# Shaping a minibinder against an archaeal InsH transposase domain

The starting design is a three-helix, 78-residue minibinder facing an archaeal transposase InsH N-terminal domain-containing protein.

Target: MALKEDRIGQTWLVPQRLIDFIPGNHICYFVANLVEELDFREIDQKYMHTPGEAAYSRRMLLRIVIMASIDGIFSSRRIARLAEENLVYMYLSGMDKPDFRTINRFKIECGDQIEEAFKMTVKIARKWKL

Starting binder: QEKVKEFLKEFQKDSTESNDELMEIEEEGSPEDILIAAIFRLILYFARMQRFSKGFDEDEKIEIFEEMDDELEKMEEQ

Structure prediction before any mutation:
């Protein structure tokens, strides 16, 4: 059996995306789809700064916290490290690097987002039953 | 603080039971079932955190959550 050629440092001919390296059946895609379907507009008015920007940040934080729960991880420091180093968490964070204080503040404020995610998950499960 | 450690022990016990159920679902369950289980665990986690932090102001909650995060990291790395 011939050894494979070592290709460390080789230049790619096409732009690469994180999804090019994550299996197509990975549950992270379901997490991303779920959170994309959520409507955060009323929640964002409550927090009052830049509604579009706040909505984006809270979607990102919700995605990585849900993915971490699937992995059994609740420590904000571990979640922050995963968002820096793990392809799946880098995809879900949109290459943002939230620190653990940002994640902890989200945990304090996220009750409404979690409730909406639960309702949407039930709705999706009903649609996908045949 | 001694209360934080007691809270995390109860949470870790509940999380372990939910984690065992999630692992069974991940072996055989649909993606939807896995998401429902994970979100249910988050609901339990956050409800317990909210009860634990009841009566504290925002700055106090932030300090408590940082202490909890330090202890959670120790537990999860074991």

Helix 2 lies along a hydrophobic target surface that includes Phe30, Ile66 and Phe118. Helix 3 presents acidic side chains to target Arg77, Arg78, Arg81 and Arg101, while helix 1 touches target Phe74. All structures and binding effects here are computed and would need experimental confirmation.

## Design 1

Binder Ile43 rests on target Ile114 and Phe118, while Glu73 touches target Arg77 and pairs with Arg81. How would Ile43→Leu with Glu73→Asp affect binding?

Negligibly, the prediction suggests. Leucine covers the same hydrophobic residues, and the shorter aspartate leaves Arg77 but keeps the salt bridge. The starting design remains the current lead.

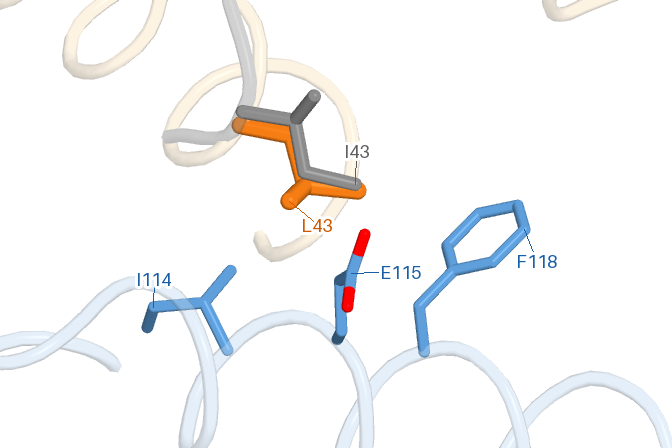
Ile43→Leu beside target Ile114, Glu115 and Phe118, with the old side chain gray, the new one orange and the target blue. The close-ups each come from a single predicted structure, whose polar contacts are dashed; the text goes by what most predictions agree on, which may be fewer bonds.

## Design 2

Binder Glu26 only grazes target Ile70. Do Glu26→Lys and Ile43→Lys, at the position facing target Ile114 and Phe118, make the binder stick better?

Yes, predicted binding improves, and both carry forward. Lys26 hydrogen-bonds to Ile70's backbone, and Lys43 forms a salt bridge with target Glu115. Lysine's reach seems to suit the patch's charged rim, though either mutation could be responsible.

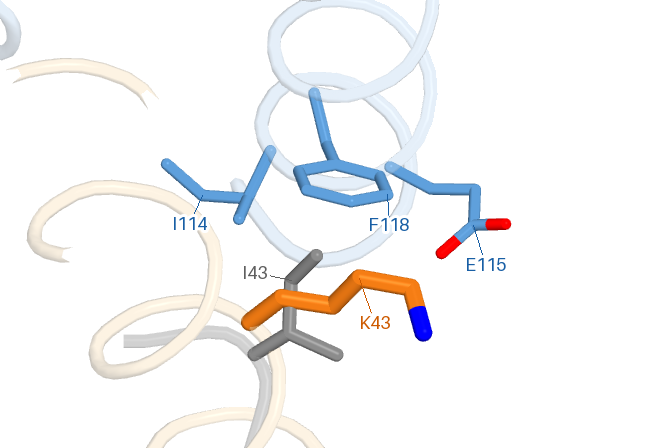
Ile43→Lys beside target Ile114, Glu115 and Phe118.

## Design 3

Binder Arg41 hydrogen-bonds to target Ser69's backbone and touches Phe74; Phe65 lies against target Asn104, Lys107 and Ile108. Is Arg41→Asn with Phe65→Trp neutral?

No, it is predicted to be beneficial and becomes the current lead. Asn41 loses the hydrogen bond, and Trp65 sits on Lys107 and Ile108. The larger ring may cover them better, but the contacts do not explain the gain.

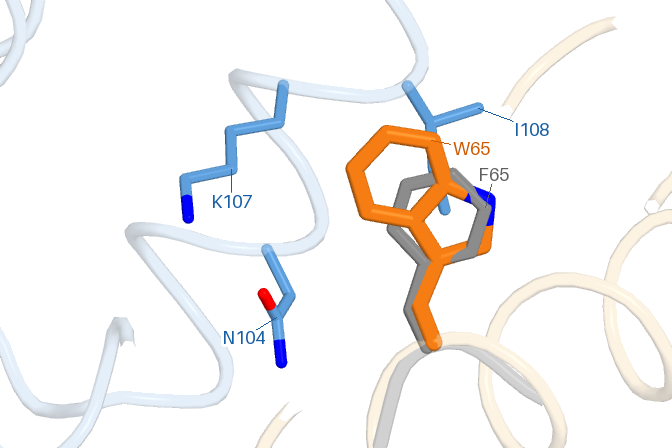
Phe65→Trp beside target Asn104, Lys107 and Ile108.

## Design 4

Binder Asp33 pairs with target Lys129, Leu35 touches target Phe30 and Val31, Leu42 sits among target Val65, Ile66, Ser69 and Phe74, and Leu72 meets target Phe74 and Ser75. Would Asp33→Trp, Leu35→Lys, Leu42→Trp and Leu72→Gln improve the current lead?

No, they are a severe predicted setback and are dropped. The model cannot place this binder reliably, so its contacts are unknown. Charge at 35 or bulk at 42 could plausibly disrupt hydrophobic packing.

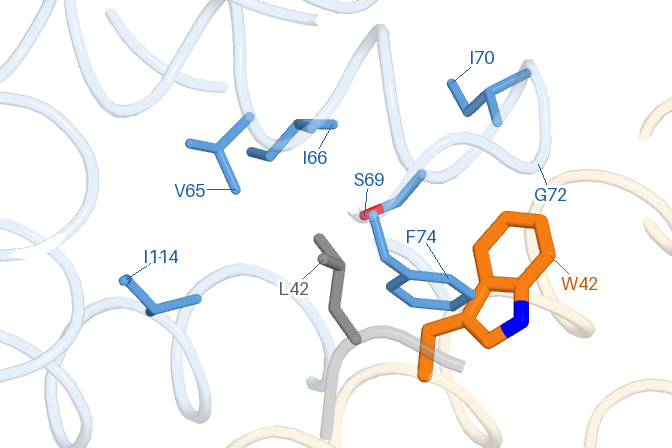
Leu42→Trp among target Val65, Ile66, Ser69 and Phe74.

## Design 5

Binder Ser15 and Glu27 make no lasting target contact, Ile36 touches target Thr121, and Tyr45 touches target Phe74 and hydrogen-bonds to Lys107. True or false: Ser15→Leu, Glu27→Lys, Ile36→Leu and Tyr45→Phe would cost binding?

False; modelled binding rises, and all four are kept. Leu15 reaches Phe74, and Leu36 adds target Phe118 and Val122. Phe45 holds Phe74 but releases Lys107, while Lys27 stays clear. Broader hydrophobic coverage probably outweighs the lost hydrogen bond.

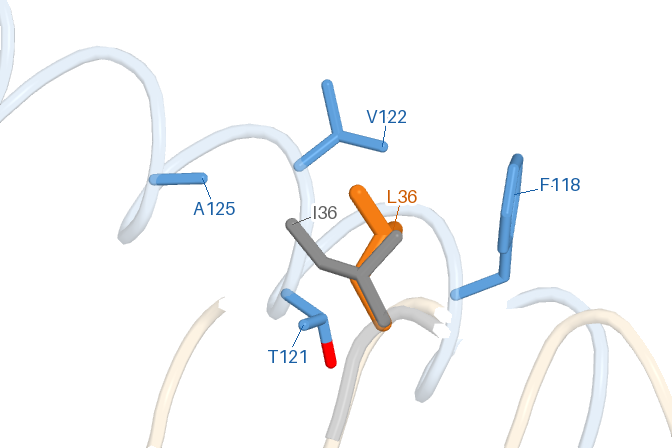
Ile36→Leu beside target Phe118, Thr121 and Val122.

## Design 6

Binder Leu8 is off the interface, Pro31 touches target Ile27 and Phe30, Lys43 pairs with target Glu115, and Trp65 covers target Asn104, Lys107 and Ile108. What is the impact of Leu8→Val, Pro31→Lys, Lys43→Ile and Trp65→Tyr?

Negative, by prediction, so the current lead stands. Lys31 adds a hydrogen bond to target Asn25's backbone, but Ile43 forfeits the salt bridge and Tyr65 offers the same partners a smaller ring. Either loss might account for the decline.

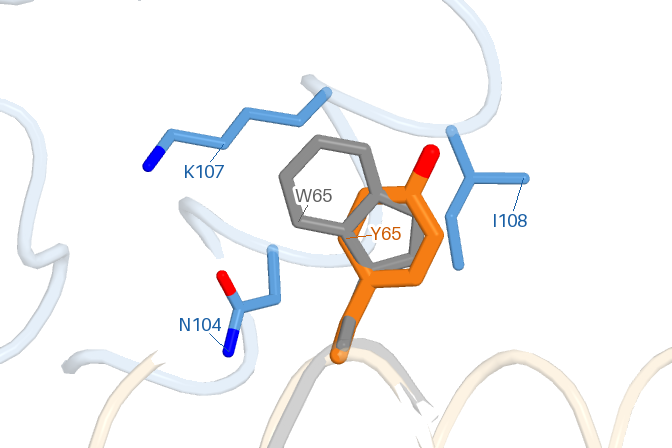
Trp65→Tyr beside target Asn104, Lys107 and Ile108.

## Design 7

Binder Glu32 touches target Ile124 and hydrogen-bonds to Trp128, Phe40 meets target Phe118, and Ile62 meets target Arg105. Do Glu32→Pro, Phe40→Ala and Ile62→Leu tighten binding?

Yes, computed binding improves, and all three carry forward. Pro32 nestles against target Ile124, Ala125 and Trp128, Ala40 still touches Phe118, and Leu62 adds target Asn104 and Ile108. Proline suits a helix's first turn and may also fit this nonpolar surface better than glutamate.

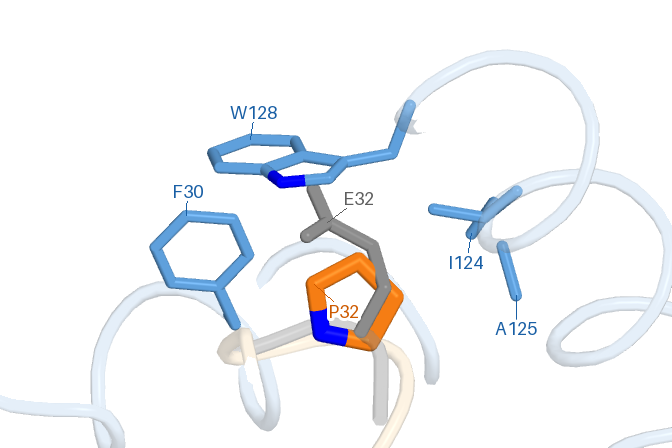
Glu32→Pro beside target Ile124, Ala125 and Trp128.

## Design 8

Binder Ser30 touches target Trp128, Asp33 grazes target Ala125, Leu35 rests on target Phe30 and Val31, and Glu66 pairs with target Arg101. Are Ser30→Arg, Asp33→Glu, Leu35→Asn and Glu66→Val neutral together?

No, they are predicted to be strongly detrimental and are discarded. Arg30 keeps Trp128 and Glu33 brushes target Lys129, but Asn35 loses Val31 and Val66 cannot form the salt bridge. A polar amide on the hydrophobic face and the missing charge pair are plausible causes.

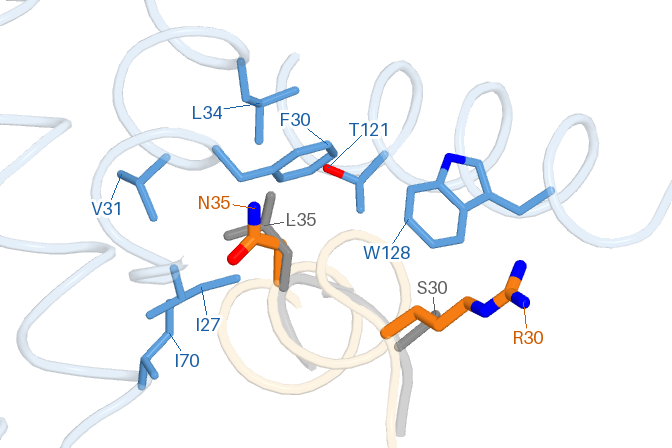
Leu35→Asn and Ser30→Arg near target Phe30, Val31 and Trp128.

## Design 9

Binder Pro31 touches target Ile27, Phe30 and Trp128, Leu44 has no steady partner, and Glu77 grazes target Arg81. Would Pro31→Lys, Leu44→Phe and Glu77→Ile improve the current lead?

Yes, this is a predicted improvement, and it takes over. Lys31 gives up Trp128 but hydrogen-bonds to target Asn25's backbone, while Phe44 and Ile77 contribute little directly. Binder Asn19 also gains a hydrogen bond to target Gly72's backbone. These bonds may help, suggesting that Lys31 was not design 6's problem.

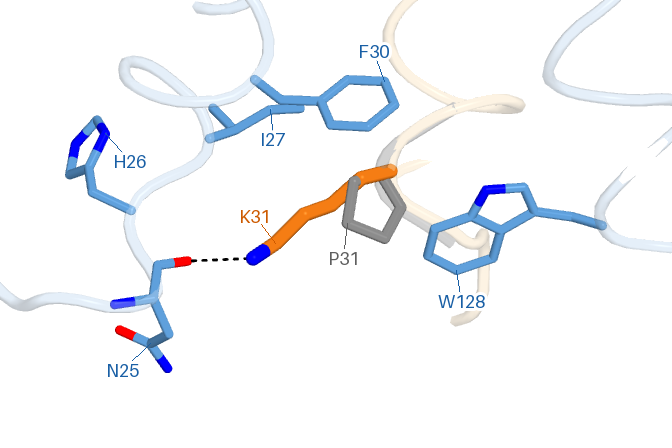
Pro31→Lys beside target Asn25, Ile27 and Phe30.

## Design 10

Binder Glu58 sits near the like-charged target Glu109, Trp65 spans target Phe74, Asn104, Lys107 and Ile108, and Asp70 pairs with target Arg77. True or false: Glu58→Ile, Trp65→Tyr and Asp70→Val would cost binding?

True, predicted binding falls, and none is kept. Ile58 reaches Ile108, but Tyr65 misses Phe74 and Val70 loses the salt bridge. Tyrosine's second appearance in a weaker design hints that this site prefers the larger ring.

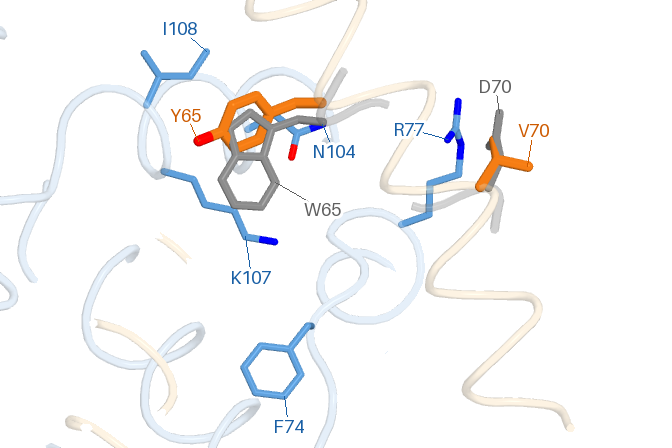
Trp65→Tyr and Asp70→Val near target Phe74, Arg77 and Lys107.

## Design 11

Binder Leu42 fits among target Val65, Ile66, Ser69 and Ile114, and Phe45 lies on target Phe74. How would Leu42→Met with Phe45→Ile affect binding?

Negatively, the model suggests, so both are dropped. Each keeps its partners, though binder Asn19 loses target Gly72. The cause is unclear: flexible methionine may fit less snugly, or isoleucine may replace an aromatic contact poorly.

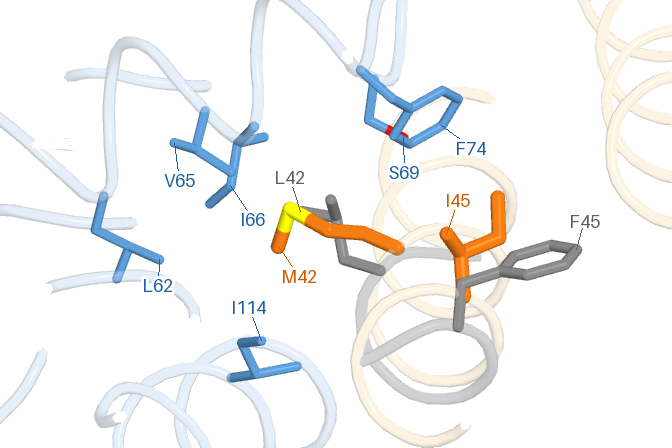
Leu42→Met and Phe45→Ile near target Val65, Ile66, Phe74 and Ile114.

## Design 12

Binder Leu22 touches target Ile70, and Ile39 contacts target Ile66, Ala117 and Phe118. Do Leu22→Glu and Ile39→Ser strengthen the binder's grip?

No, predicted binding is much worse, and the current lead stays. Glu22 leaves the target, and Ser39 retains only Phe118. Both replace hydrophobic side chains with polar ones, probably leaving nonpolar surface poorly covered.

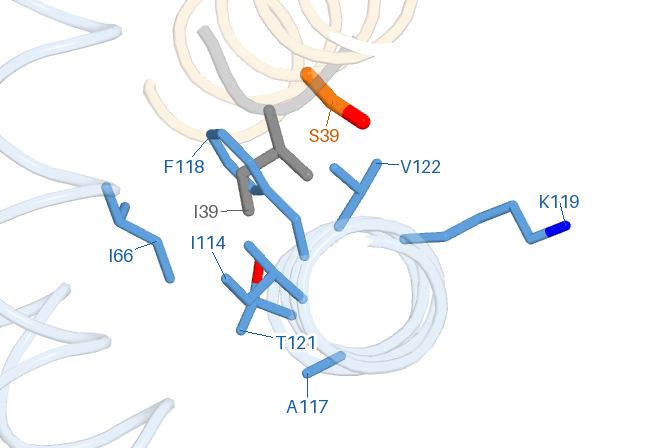
Ile39→Ser beside target Ile66, Ala117 and Phe118.

## Design 13

Binder Asn19 hydrogen-bonds to target Gly72, Asp33 grazes target Ala125 and Lys129, and Leu42 occupies the target's Val65, Ile66, Ser69 and Ile114 pocket. Are Asn19→Met, Asp33→Glu and Leu42→Phe neutral?

No, they are computed to be very detrimental and are rejected. Met19 reaches target Phe74 but loses the hydrogen bond, and Glu33 remains peripheral. Phe42 trades Ile66 and Ser69 for target Cys110, while binder Phe46 loses Val65 and Cys110, suggesting that the ring crowds its neighbor.

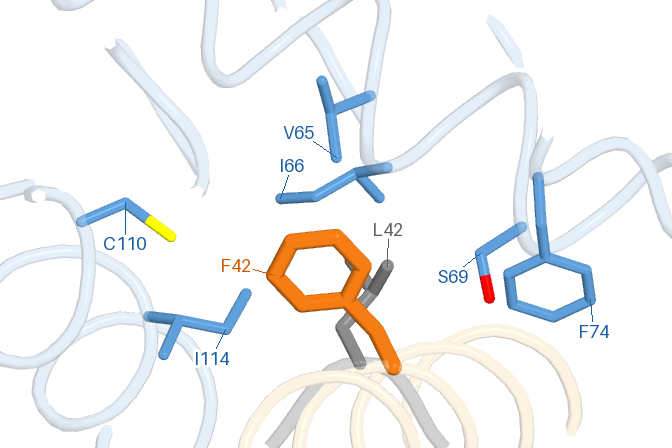
Leu42→Phe among target Val65, Ile66, Cys110 and Ile114.

## Design 14

Binder Leu35 touches target Phe30, Leu34 and Thr121, Ala40 meets target Phe118, and Glu73 pairs with target Arg78 and Arg81. Would Leu35→Met, Ala40→Gly and Glu73→Lys improve the current lead?

No, the predicted move is lateral and is not adopted. Met35 trades Thr121 for target Ile27, Val31 and Ile66, Gly40 hardly reaches Phe118, and Lys73 disengages. Either methionine compensates or Glu73's salt bridges matter little.

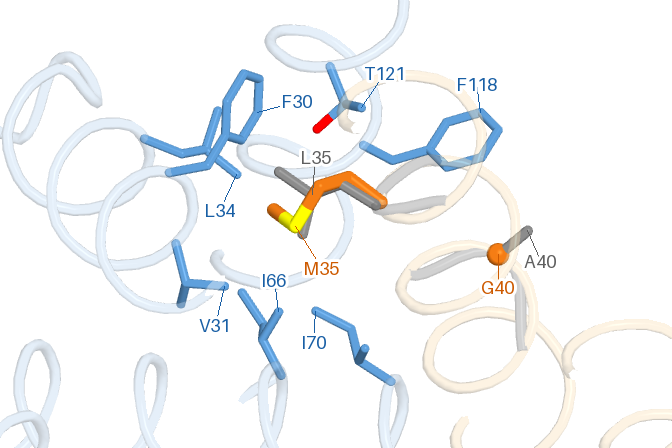
Leu35→Met and Ala40→Gly near target Phe30, Val31, Ile66 and Phe118.

## Design 15

Binder Leu62 touches target Asn104, Arg105 and Ile108, Asp69 hydrogen-bonds to target Ser76 and Asn104, and Asp70 pairs with target Arg77. True or false: Leu62→Gln, Asp69→Glu and Asp70→Glu would cost binding?

True, modelled binding drops, and none carries forward. Gln62 merely brushes Ile108. Glu69 gains a salt bridge to target Lys107, but both glutamates largely lose Arg77, so side-chain length may matter as well as charge.

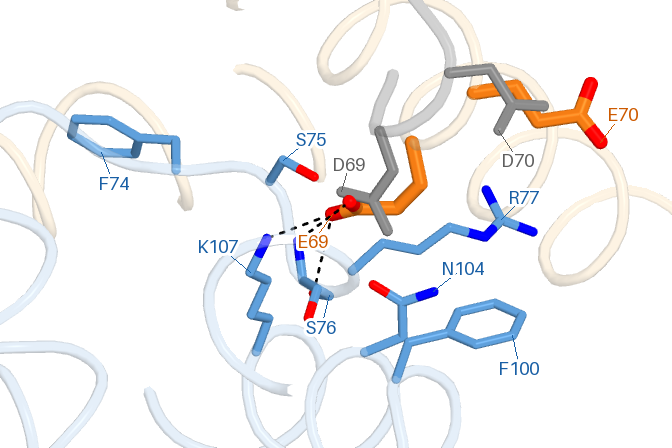
Asp69→Glu and Asp70→Glu near target Ser76, Arg77, Asn104 and Lys107.

## Design 16

Binder Glu58 lies near target Glu109, and Leu62 rests on target Asn104, Arg105 and Ile108. What is the impact of Glu58→Asp with Leu62→His?

Negligible, by prediction, so the current lead stays. Asp58 withdraws from the like charge, and His62 keeps Arg105 and Ile108. Histidine's ring apparently preserves packing that glutamine did not.

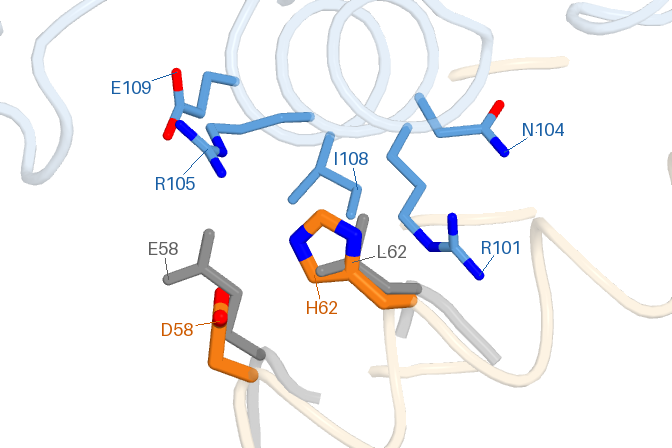
Leu62→His and Glu58→Asp near target Arg105, Ile108 and Glu109.

## Design 17

Binder Leu42 contacts target Val65, Ile66, Ser69 and Ile114, and Glu73 pairs with target Arg78 and Arg81. Do Leu42→Pro and Glu73→Asp make the binder stick better?

No, predicted binding is far worse, and both are dropped. Pro42 loses Val65, Ile66 and Ile114, while Asp73 keeps the Arg78 bridge. Since design 1 tolerates Asp73, proline is the likelier cause, probably vacating the pocket and distorting helix 2.

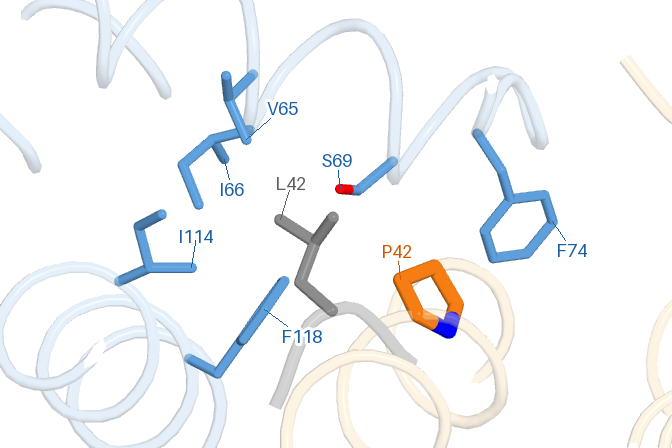
Leu42→Pro among target Val65, Ile66, Ser69 and Ile114.

## Which design comes out ahead?

Design 9 does, combining the mutations of designs 2, 3, 5, 7 and 9. It is predicted to bind far better than the start, with a confidently modelled interface.

Final binder: QEKVKEFLKEFQKDLTESNDELMEIKKEGSKPDILLAAIANLKFFFARMQRFSKGFDEDEKLEIWEEMDDELEKMEIQ

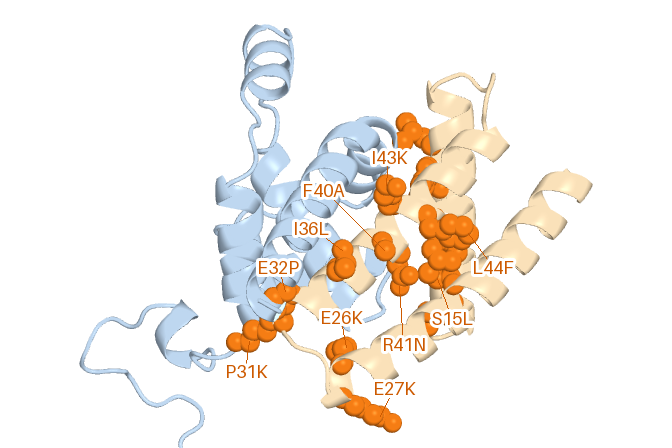
The final complex, target pale blue and binder pale orange, with mutated side chains as orange spheres.

## What does this target want from a binder?

Mutations always come in groups here, so individual preferences are inferences. The predictions favor a hydrophobic helix 2: leucine or methionine at 35, Leu36, Ile39 and especially Leu42, covering target Phe30, Val65, Ile66, Ile114 and Phe118. Binder Leu15, Phe45, Phe46 and Trp65 surround target Phe74, Leu22 covers target Ile70, and Pro32 meets target Trp128.

At the edges, they favor hydrogen bonds to the target's backbone from Asn19, Lys26 and Lys31, and Lys43 opposite target Glu115. On helix 3, they favor Glu66 facing target Arg101 and short aspartates at 69 and 70 near target Ser76 and Arg77. Positions 40 and 73 appear more forgiving.

The predictions argue against polar residues at 22, 35 and 39, tyrosine at 65, and bulky rings or proline at 42, where even methionine appears in a weaker design.